The surface that this nanobody covers on its target, a DUF3055 family protein, is made of a helical stretch, a neighbouring strand and the loops beside them. The helix is rich in acidic side chains, with a few hydrophobic ones among them, while the strand offers backbone groups for hydrogen bonding. All complexes described here are computed models, and the binding outcomes are predictions drawn from them, with nothing measured.

Target sequence: MMNTHAQEMIRESENKEIHLKMIEFNVRGNDVVATFLYEDLFEAEDVHLAPRPKDPMFLHVDDLEEITEALDEKGIAYHIRNDEFI

Starting nanobody: DVQLVESGGGLVQPGGSLRLSCAASGFTFSLWVVGWFRQAPGKEREFIGSISQFGRKTFYAVSEKGRFTISRDNSKNTLYLQMNSLRPEDTAVYYCAAGNEPYHESDYDYWGQGTLVTVSS

Predicted structure:
């Protein structure tokens, strides 16, 4: 069974209305914040129908290998940024 | 106390082989991109290749012709560079480095002191 966070990320990558560019994982100690970065949308249309970017997800560092493995399998772009030793 | 310590450099004849090691400590090794660079006398430091976090992807300089193989062993916190068919132009100081992105020197935050490889008859 796939990690629940990975399932959410894959679902967002399949969103037809707003195009996910990449996921940025910011690692600090044992905590990870996943931020969703999208391709630009140049036309401001009816805001009631406009798709909304997904809010950041909060993860534990121990899940990161499993999550990123699932993203790699699906071809979803991501970056991991560390400040564990600052 | 982040440390990267290269070893395995030395004098080798053309056509020979050499395996460099980089021992890492003071950080969670698997969470970092790790890679090799080299700097020949009078030249700018150049990228050789790197391995992604968790070790699933390898990246090599466009100019790399397949004589060098990069690997990592996360259980030993060690990065390796296997160099085959060595030539005099491979003479350089070889550096290991850790960072967040695979290609550019500016994306690497931690550096070893380097190990000298001399390829000469």
């Amino acid at each position: 069974m796939m990690n629940t966070h990975a399932q959410e990320m894959i679902r967002e990558s399949e969103n037809k209305e707003i195009h996910l560019k990449m996921i940025e994982f910011n690692v600090r100690g044992n905590d990870v914040v996943a931020t969703f970065l999208y391709e630009d949308l140049f036309e401001a249309e009816d805001v009631h129908l406009a798709p909304r970017p997904k809010d950041p997800m909060f993860l534990h560092v121990d899940d990161l290998e499993e999550i990123t493995e699932a993203l790699d399998e699906k071809g979803i772009a991501y970056h991991i940024r560390n400040d564990e030793f600052i | 106390d982040v440390q990267l310590v290269e070893s395995g450099g030395g004098l080798v004849q053309p056509g020979g082989s050499l395996r460099l090691s980089c021992a890492a400590s003071g950080f969670t090794f698997s969470l970092w991109v790790v890679g090799w660079f080299r700097q020949a006398p009078g030249k700018e430091r150049e990228f050789i290749g790197s391995i992604s976090q968790f070790g699933r992807k390898t990246f090599y300089a466009v100019s790399e012709k397949g004589r060098f193989t990069i690997s990592r062993d996360n259980s030993k916190n060690t990065l390796y560079l296997q160099m085959n068919s060595l030539r005099p132009e491979d003479t350089a100081v070889y550096y290991c480095a850790a960072g967040n992105e695979p290609y550019h020197e500016s994306d690497y935050d931690y550096w070893g002191q380097g190990t000298l490889v001399t390829v000469s008859s």

Residues are numbered sequentially along each chain, without an antibody numbering scheme. In the starting model, CDR2 faces the helix. Binder F54 lies against target L64, E65 and I80, and binder Q53 rests on I80 and hydrogen bonds to its backbone. Binder R56 hydrogen bonds to target T68, lies along T68 and E69, and joins binder K57 in forming salt bridges with target D72.

In CDR1, L31 sits against target V61 and makes a backbone hydrogen bond to target N82, which binder W32 also covers. From CDR3, N100 hydrogen bonds to target N82 and E101 to target H79. Each step applies one or more swaps to the parent, meaning the best design so far, and is judged against it.

Should G26R, F27G and R56E be made together, as in the first step, predicted recognition of the target deteriorates sharply. The variant has no reliable placement on the target. Binder G26 and F27 in CDR1 make no lasting contact in the parent, but R56E puts a negative charge where arginine pairs with target D72 and lies beside E69. Repulsion is a likely cause, although moving glycines around in CDR1 could also disturb that loop. The starting design remains the parent.

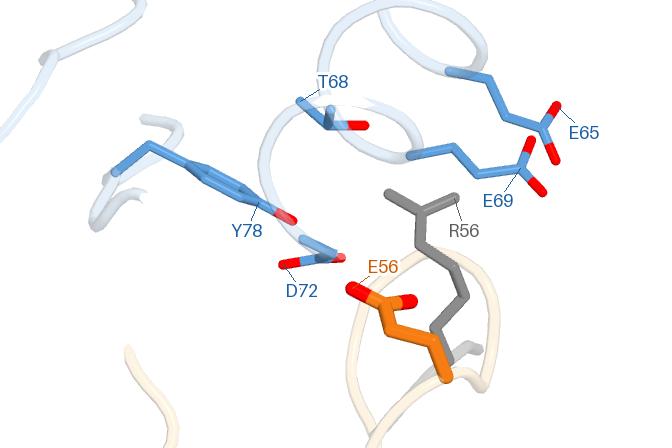
R56E is shown with the variant laid onto the parent's pose, the old side chain in gray, the new one in orange, and target residues including T68, E69 and D72 in blue. Throughout, dashed lines are the polar contacts of just the one model drawn; the description keeps to bonds found in a majority of the models.

The outcome of T28R, the second step, is a predicted gain in binding. Threonine at this CDR1 position has no steady partner, whereas arginine reaches the backbone of target G29 with a hydrogen bond and forms a salt bridge with target E84. The long, positive side chain appears to extend the interface to loops that threonine is too short to engage. T28R is carried forward in the new parent.

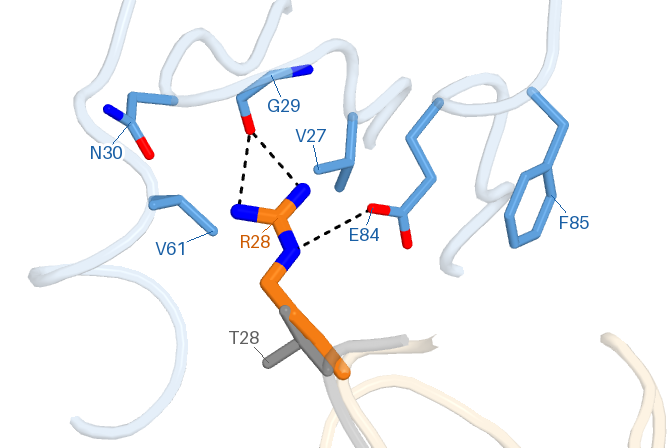
T28R is shown with target G29, N30 and E84.

For Q53I, F54V and R56S together, the prediction is a severe setback. These swaps shorten or reshape much of the CDR2 face that meets target I80 and the helix, and the modelled binder no longer settles in a trustworthy position. Valine offers less surface than phenylalanine, and serine lacks the reach and charge of arginine, but this step cannot apportion the loss among the swaps. None is kept.

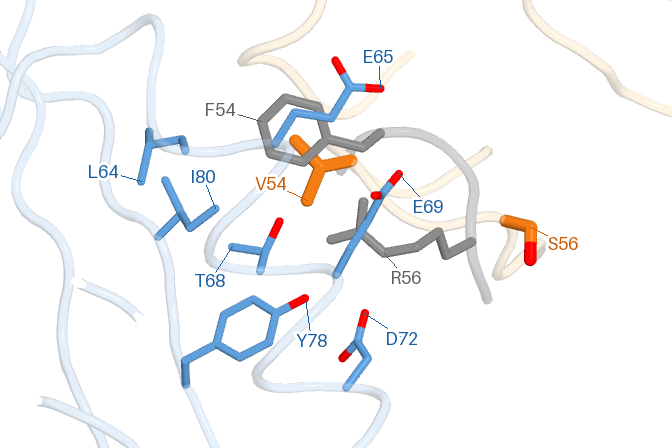
R56S and F54V are shown with target L64, E65, T68, D72 and I80.

The pair R28G and W32V leaves the modelled hold on the target looser than the parent's. Glycine gives up the links to target G29 and E84 and only grazes N82, while valine sits against target F85 where tryptophan covers N82. Nearby contacts shift too: binder F27 meets target F85, and binder L31 gains packing against target V27 and N82, but hydrogen bonding to N82 from binder L31 and N100 is reduced. The new packing apparently does not repay the lost polar contacts, and the parent stays.

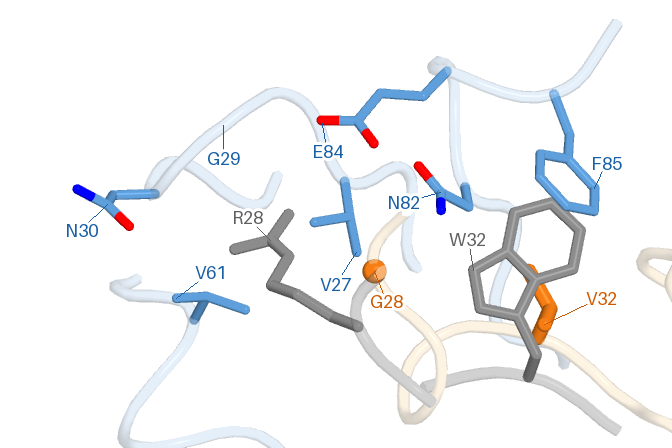
R28G and W32V are shown with target G29, N82, E84 and F85.

If F27L, F54K and N100E are introduced, recognition is expected to fall steeply. No dependable complex emerges, so only the old contacts can guide an explanation. Lysine removes the aromatic ring that lies on target L64 and E65, and glutamate replaces an asparagine that touches target R81 and bonds to N82. Either change could matter, as could the swap in CDR1, and the parent is retained.

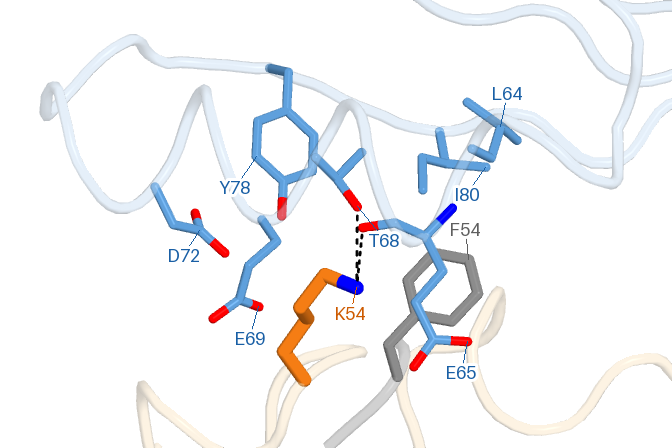
F54K is shown with target L64, E65, T68 and I80.

The result of F27Y with F54S is a large computed loss of binding. Again the binder cannot be placed with confidence. Tyrosine is a mild change at a position with no lasting target contact, whereas serine strips away the ring that covers target L64 and the stem of E65. F54S is therefore the likelier cause, though it is not tested alone. Both swaps are dropped.

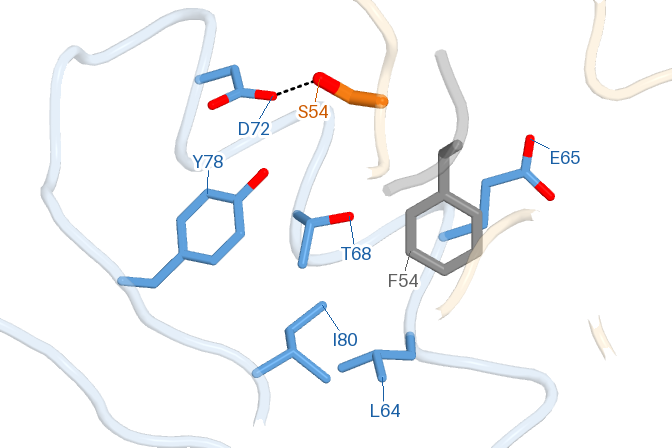
F54S is shown with target L64, E65 and I80.

R56Q on its own amounts to a predicted setback. Glutamine finds a hydrogen bond to target Y78 on the strand, but loses the arginine's contacts with T68 and E69 and its salt bridge to D72. A neutral polar group seems a poor substitute for a positive charge beside this acidic helix. The parent keeps R56.

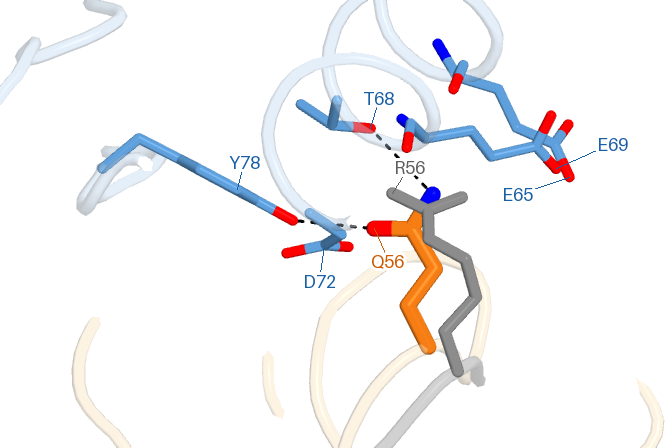
R56Q is shown with target T68, E69, D72 and Y78.

R56L leaves the binder's predicted grip weaker than the parent's. Leucine still lies against target T68 and E69, much as the aliphatic part of arginine does, but it can neither hydrogen bond to T68 nor pair with D72. This suggests that packing is only part of the job at this position, and that the charged tip matters. The swap is not carried forward.

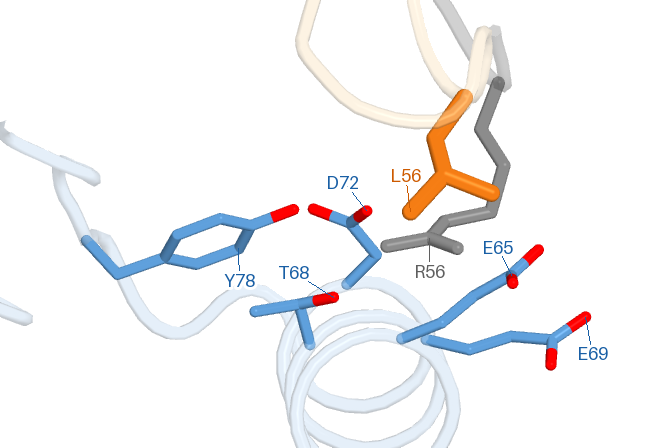
R56L is shown with target T68, E69 and D72.

Should N100G be made in CDR3, predicted recognition continues essentially unaltered. The asparagine's packing on target R81 and its hydrogen bonds to N82 disappear, and glycine instead makes a backbone hydrogen bond to target H79. That bond may compensate, or the asparagine may contribute less than its contacts suggest. With no clear gain, the parent keeps N100.

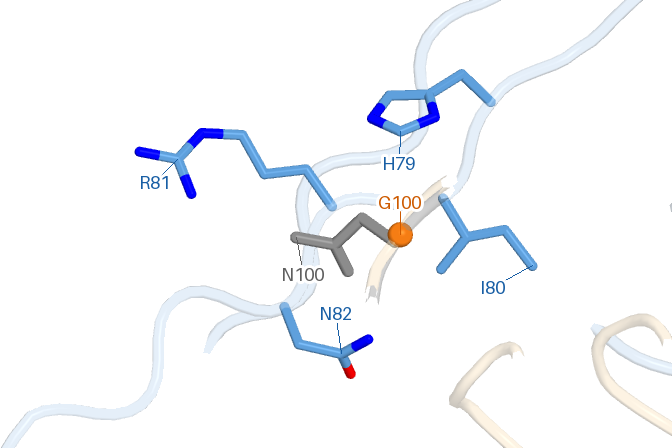
N100G is shown with target H79, I80, R81 and N82.

The outcome of R28T with Q53L is a heavy loss of predicted binding. The variant has no credible bound position. R28T undoes the earlier swap, removing the side chain that reaches target G29 and E84, so this design is simply the starting nanobody with Q53L. Because the start does form a defined interface with T28, suspicion falls on leucine replacing the glutamine against target I80. The parent is unchanged.

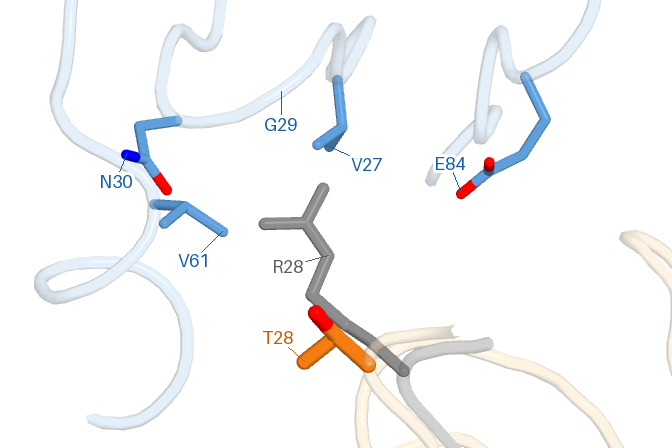
R28T is shown with target G29, N30 and E84.

Taken together, R56L and N100S are a setback in the models. Leucine again keeps the packing on target T68 and E69 without the hydrogen bond or salt bridge. Serine leans on target H79 in place of the asparagine's contacts with R81 and N82, and binder K57 adds some packing on target D72. Since R56L is unfavorable alone, it could account for this result, and serine does not rescue it. Neither swap is kept.

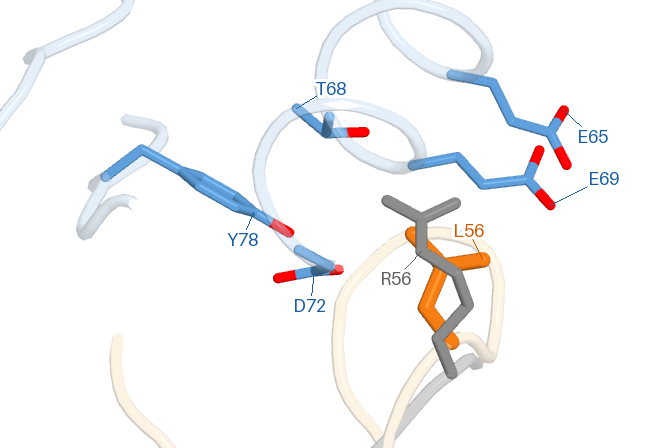
R56L is shown with target E65, T68, E69 and D72.

The combination of F27L, F54N and N100D loosens the modelled hold relative to the parent. Binder L27 stays off the target, and D100 makes a backbone hydrogen bond to target H79 in place of the contacts with R81 and N82. Binder N54 leaves target L64 and E65 and hydrogen bonds to T68 and D72, while binder R56 loses its contacts with those same residues. The asparagine thus seems to compete with its neighbour for partners while leaving the hydrophobic patch bare. The parent stands.

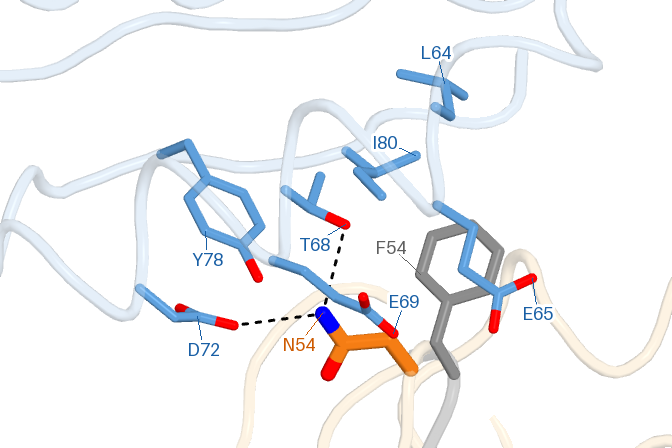
F54N is shown with target L64, E65, T68 and D72.

If Q53I is made alone, recognition is predicted to deteriorate greatly. Glutamine rests on target I80 in the parent, so a hydrophobic replacement might seem suitable, yet no reliable complex is found. The parent's packing contact does not explain so large an effect. Isoleucine may have the wrong shape or lack a useful amide, which in the starting model bonds to the I80 backbone, and either reading would also fit Q53L. The parent keeps Q53.

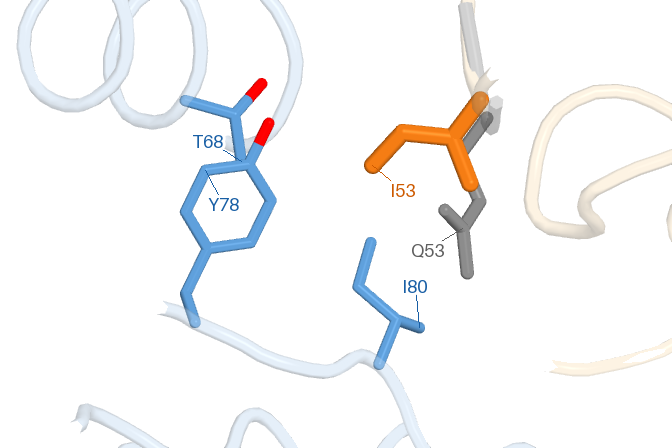
Q53I is shown with target T68, Y78 and I80.

The result of S30R with D109G is a computed gain in binding. Neither original residue has a steady contact, and the new ones only brush the target, R30 in CDR1 at D62 and G109 in CDR3 at I86. Such faint contacts hardly explain the result. Both swaps make the binder more positive, which may suit this acidic surface, but their shares cannot be separated. Both pass into the new parent.

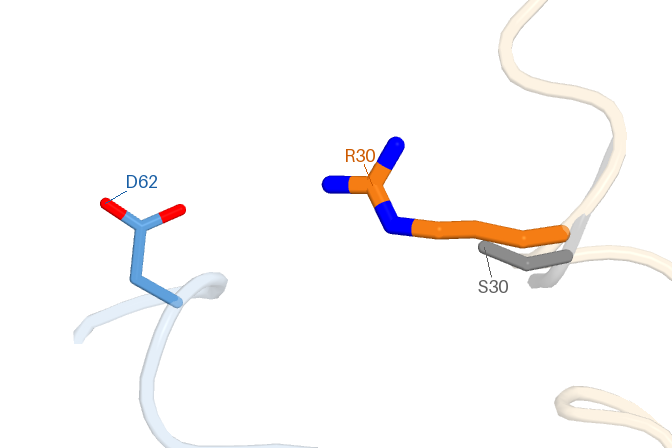
S30R is shown with target D62.

For R56S, made on this parent, the prediction is a setback. Serine hydrogen bonds to target D72 but leaves T68 and E69, and the salt bridges to D72 are lost from both this position and binder K57. In CDR3, N100 gains packing on target N82 and E101 a salt bridge with target R81, apparently too little to compensate. As with glutamine and leucine, the loss points to a need for length combined with positive charge, and R56 stays.

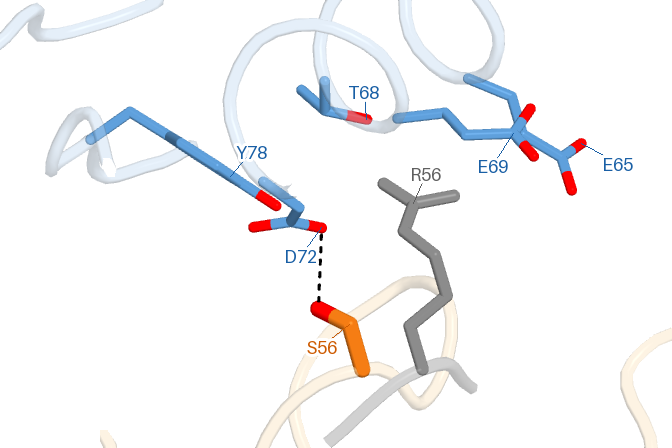
R56S is shown with target T68, E69 and D72.

V34T, D107E and Y110L together leave the predicted hold on the target tighter than the parent's. Binder positions 34 in CDR1 and 107 in CDR3 have no lasting contact before or after, and leucine at 110 gives up the tyrosine's packing on target F85. Elsewhere, binder E101 gains a salt bridge with target R81, while binder R56 loses its packing on T68. A small adjustment of the loops may be responsible, but the swapped residues' own contacts do not explain the gain. All three swaps are kept.

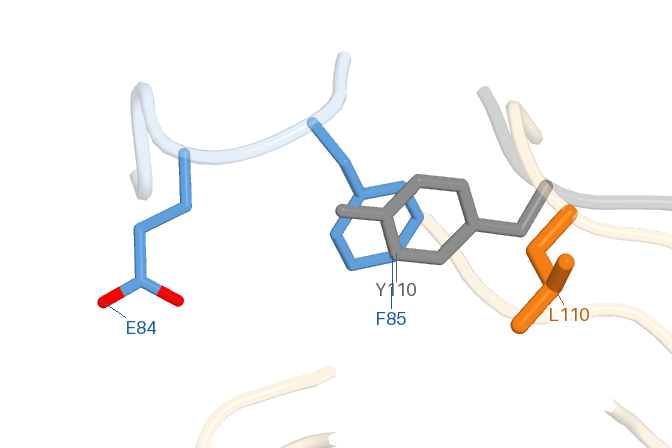
Y110L is shown with target E84 and F85.

This last design is the best overall. It carries T28R, S30R, V34T, D107E, D109G and Y110L, has a confidently modelled interface, and is predicted to bind far better than the start.

Final nanobody: DVQLVESGGGLVQPGGSLRLSCAASGFRFRLWVTGWFRQAPGKEREFIGSISQFGRKTFYAVSEKGRFTISRDNSKNTLYLQMNSLRPEDTAVYYCAAGNEPYHESEYGLWGQGTLVTVSS

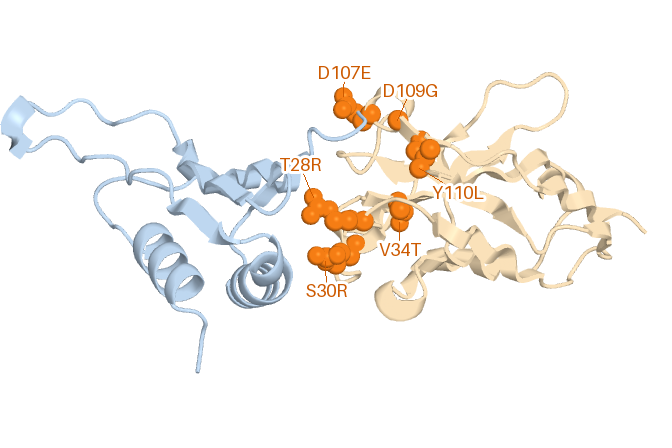
The whole final complex is shown with the target in pale blue, the binder in pale orange, and the side chains that differ from the start as orange spheres.

The predictions favor a binder anchored on the helix and adjoining strand through CDR2. That means glutamine at 53 against target I80, a large hydrophobic ring at 54 over target L64 and E65, and arginine at 56 bonding to target T68 and sharing D72 with binder K57. Single swaps support the choices at 53 and 56, while the case for F54 rests on combined swaps, all unfavorable.

In CDR1 they favor long, positive side chains facing acidic target residues. In the final model, binder R28 pairs with target E84 and hydrogen bonds to G29 and N30, and binder R30, never tested alone, forms a salt bridge with target D62. Binder L31 and W32 supply packing on target V61, N82 and I86. Along the strand, binder E101 engages target H79 and R81, so a negative charge has a place there, and position 100 tolerates glycine despite the asparagine's extensive contacts.

The models argue against branched aliphatic residues at binder position 53, small or polar replacements at 54, and neutral or acidic residues at 56. They also discourage giving up R28, or accepting a new hydrogen bond at the price of a salt bridge to target D72.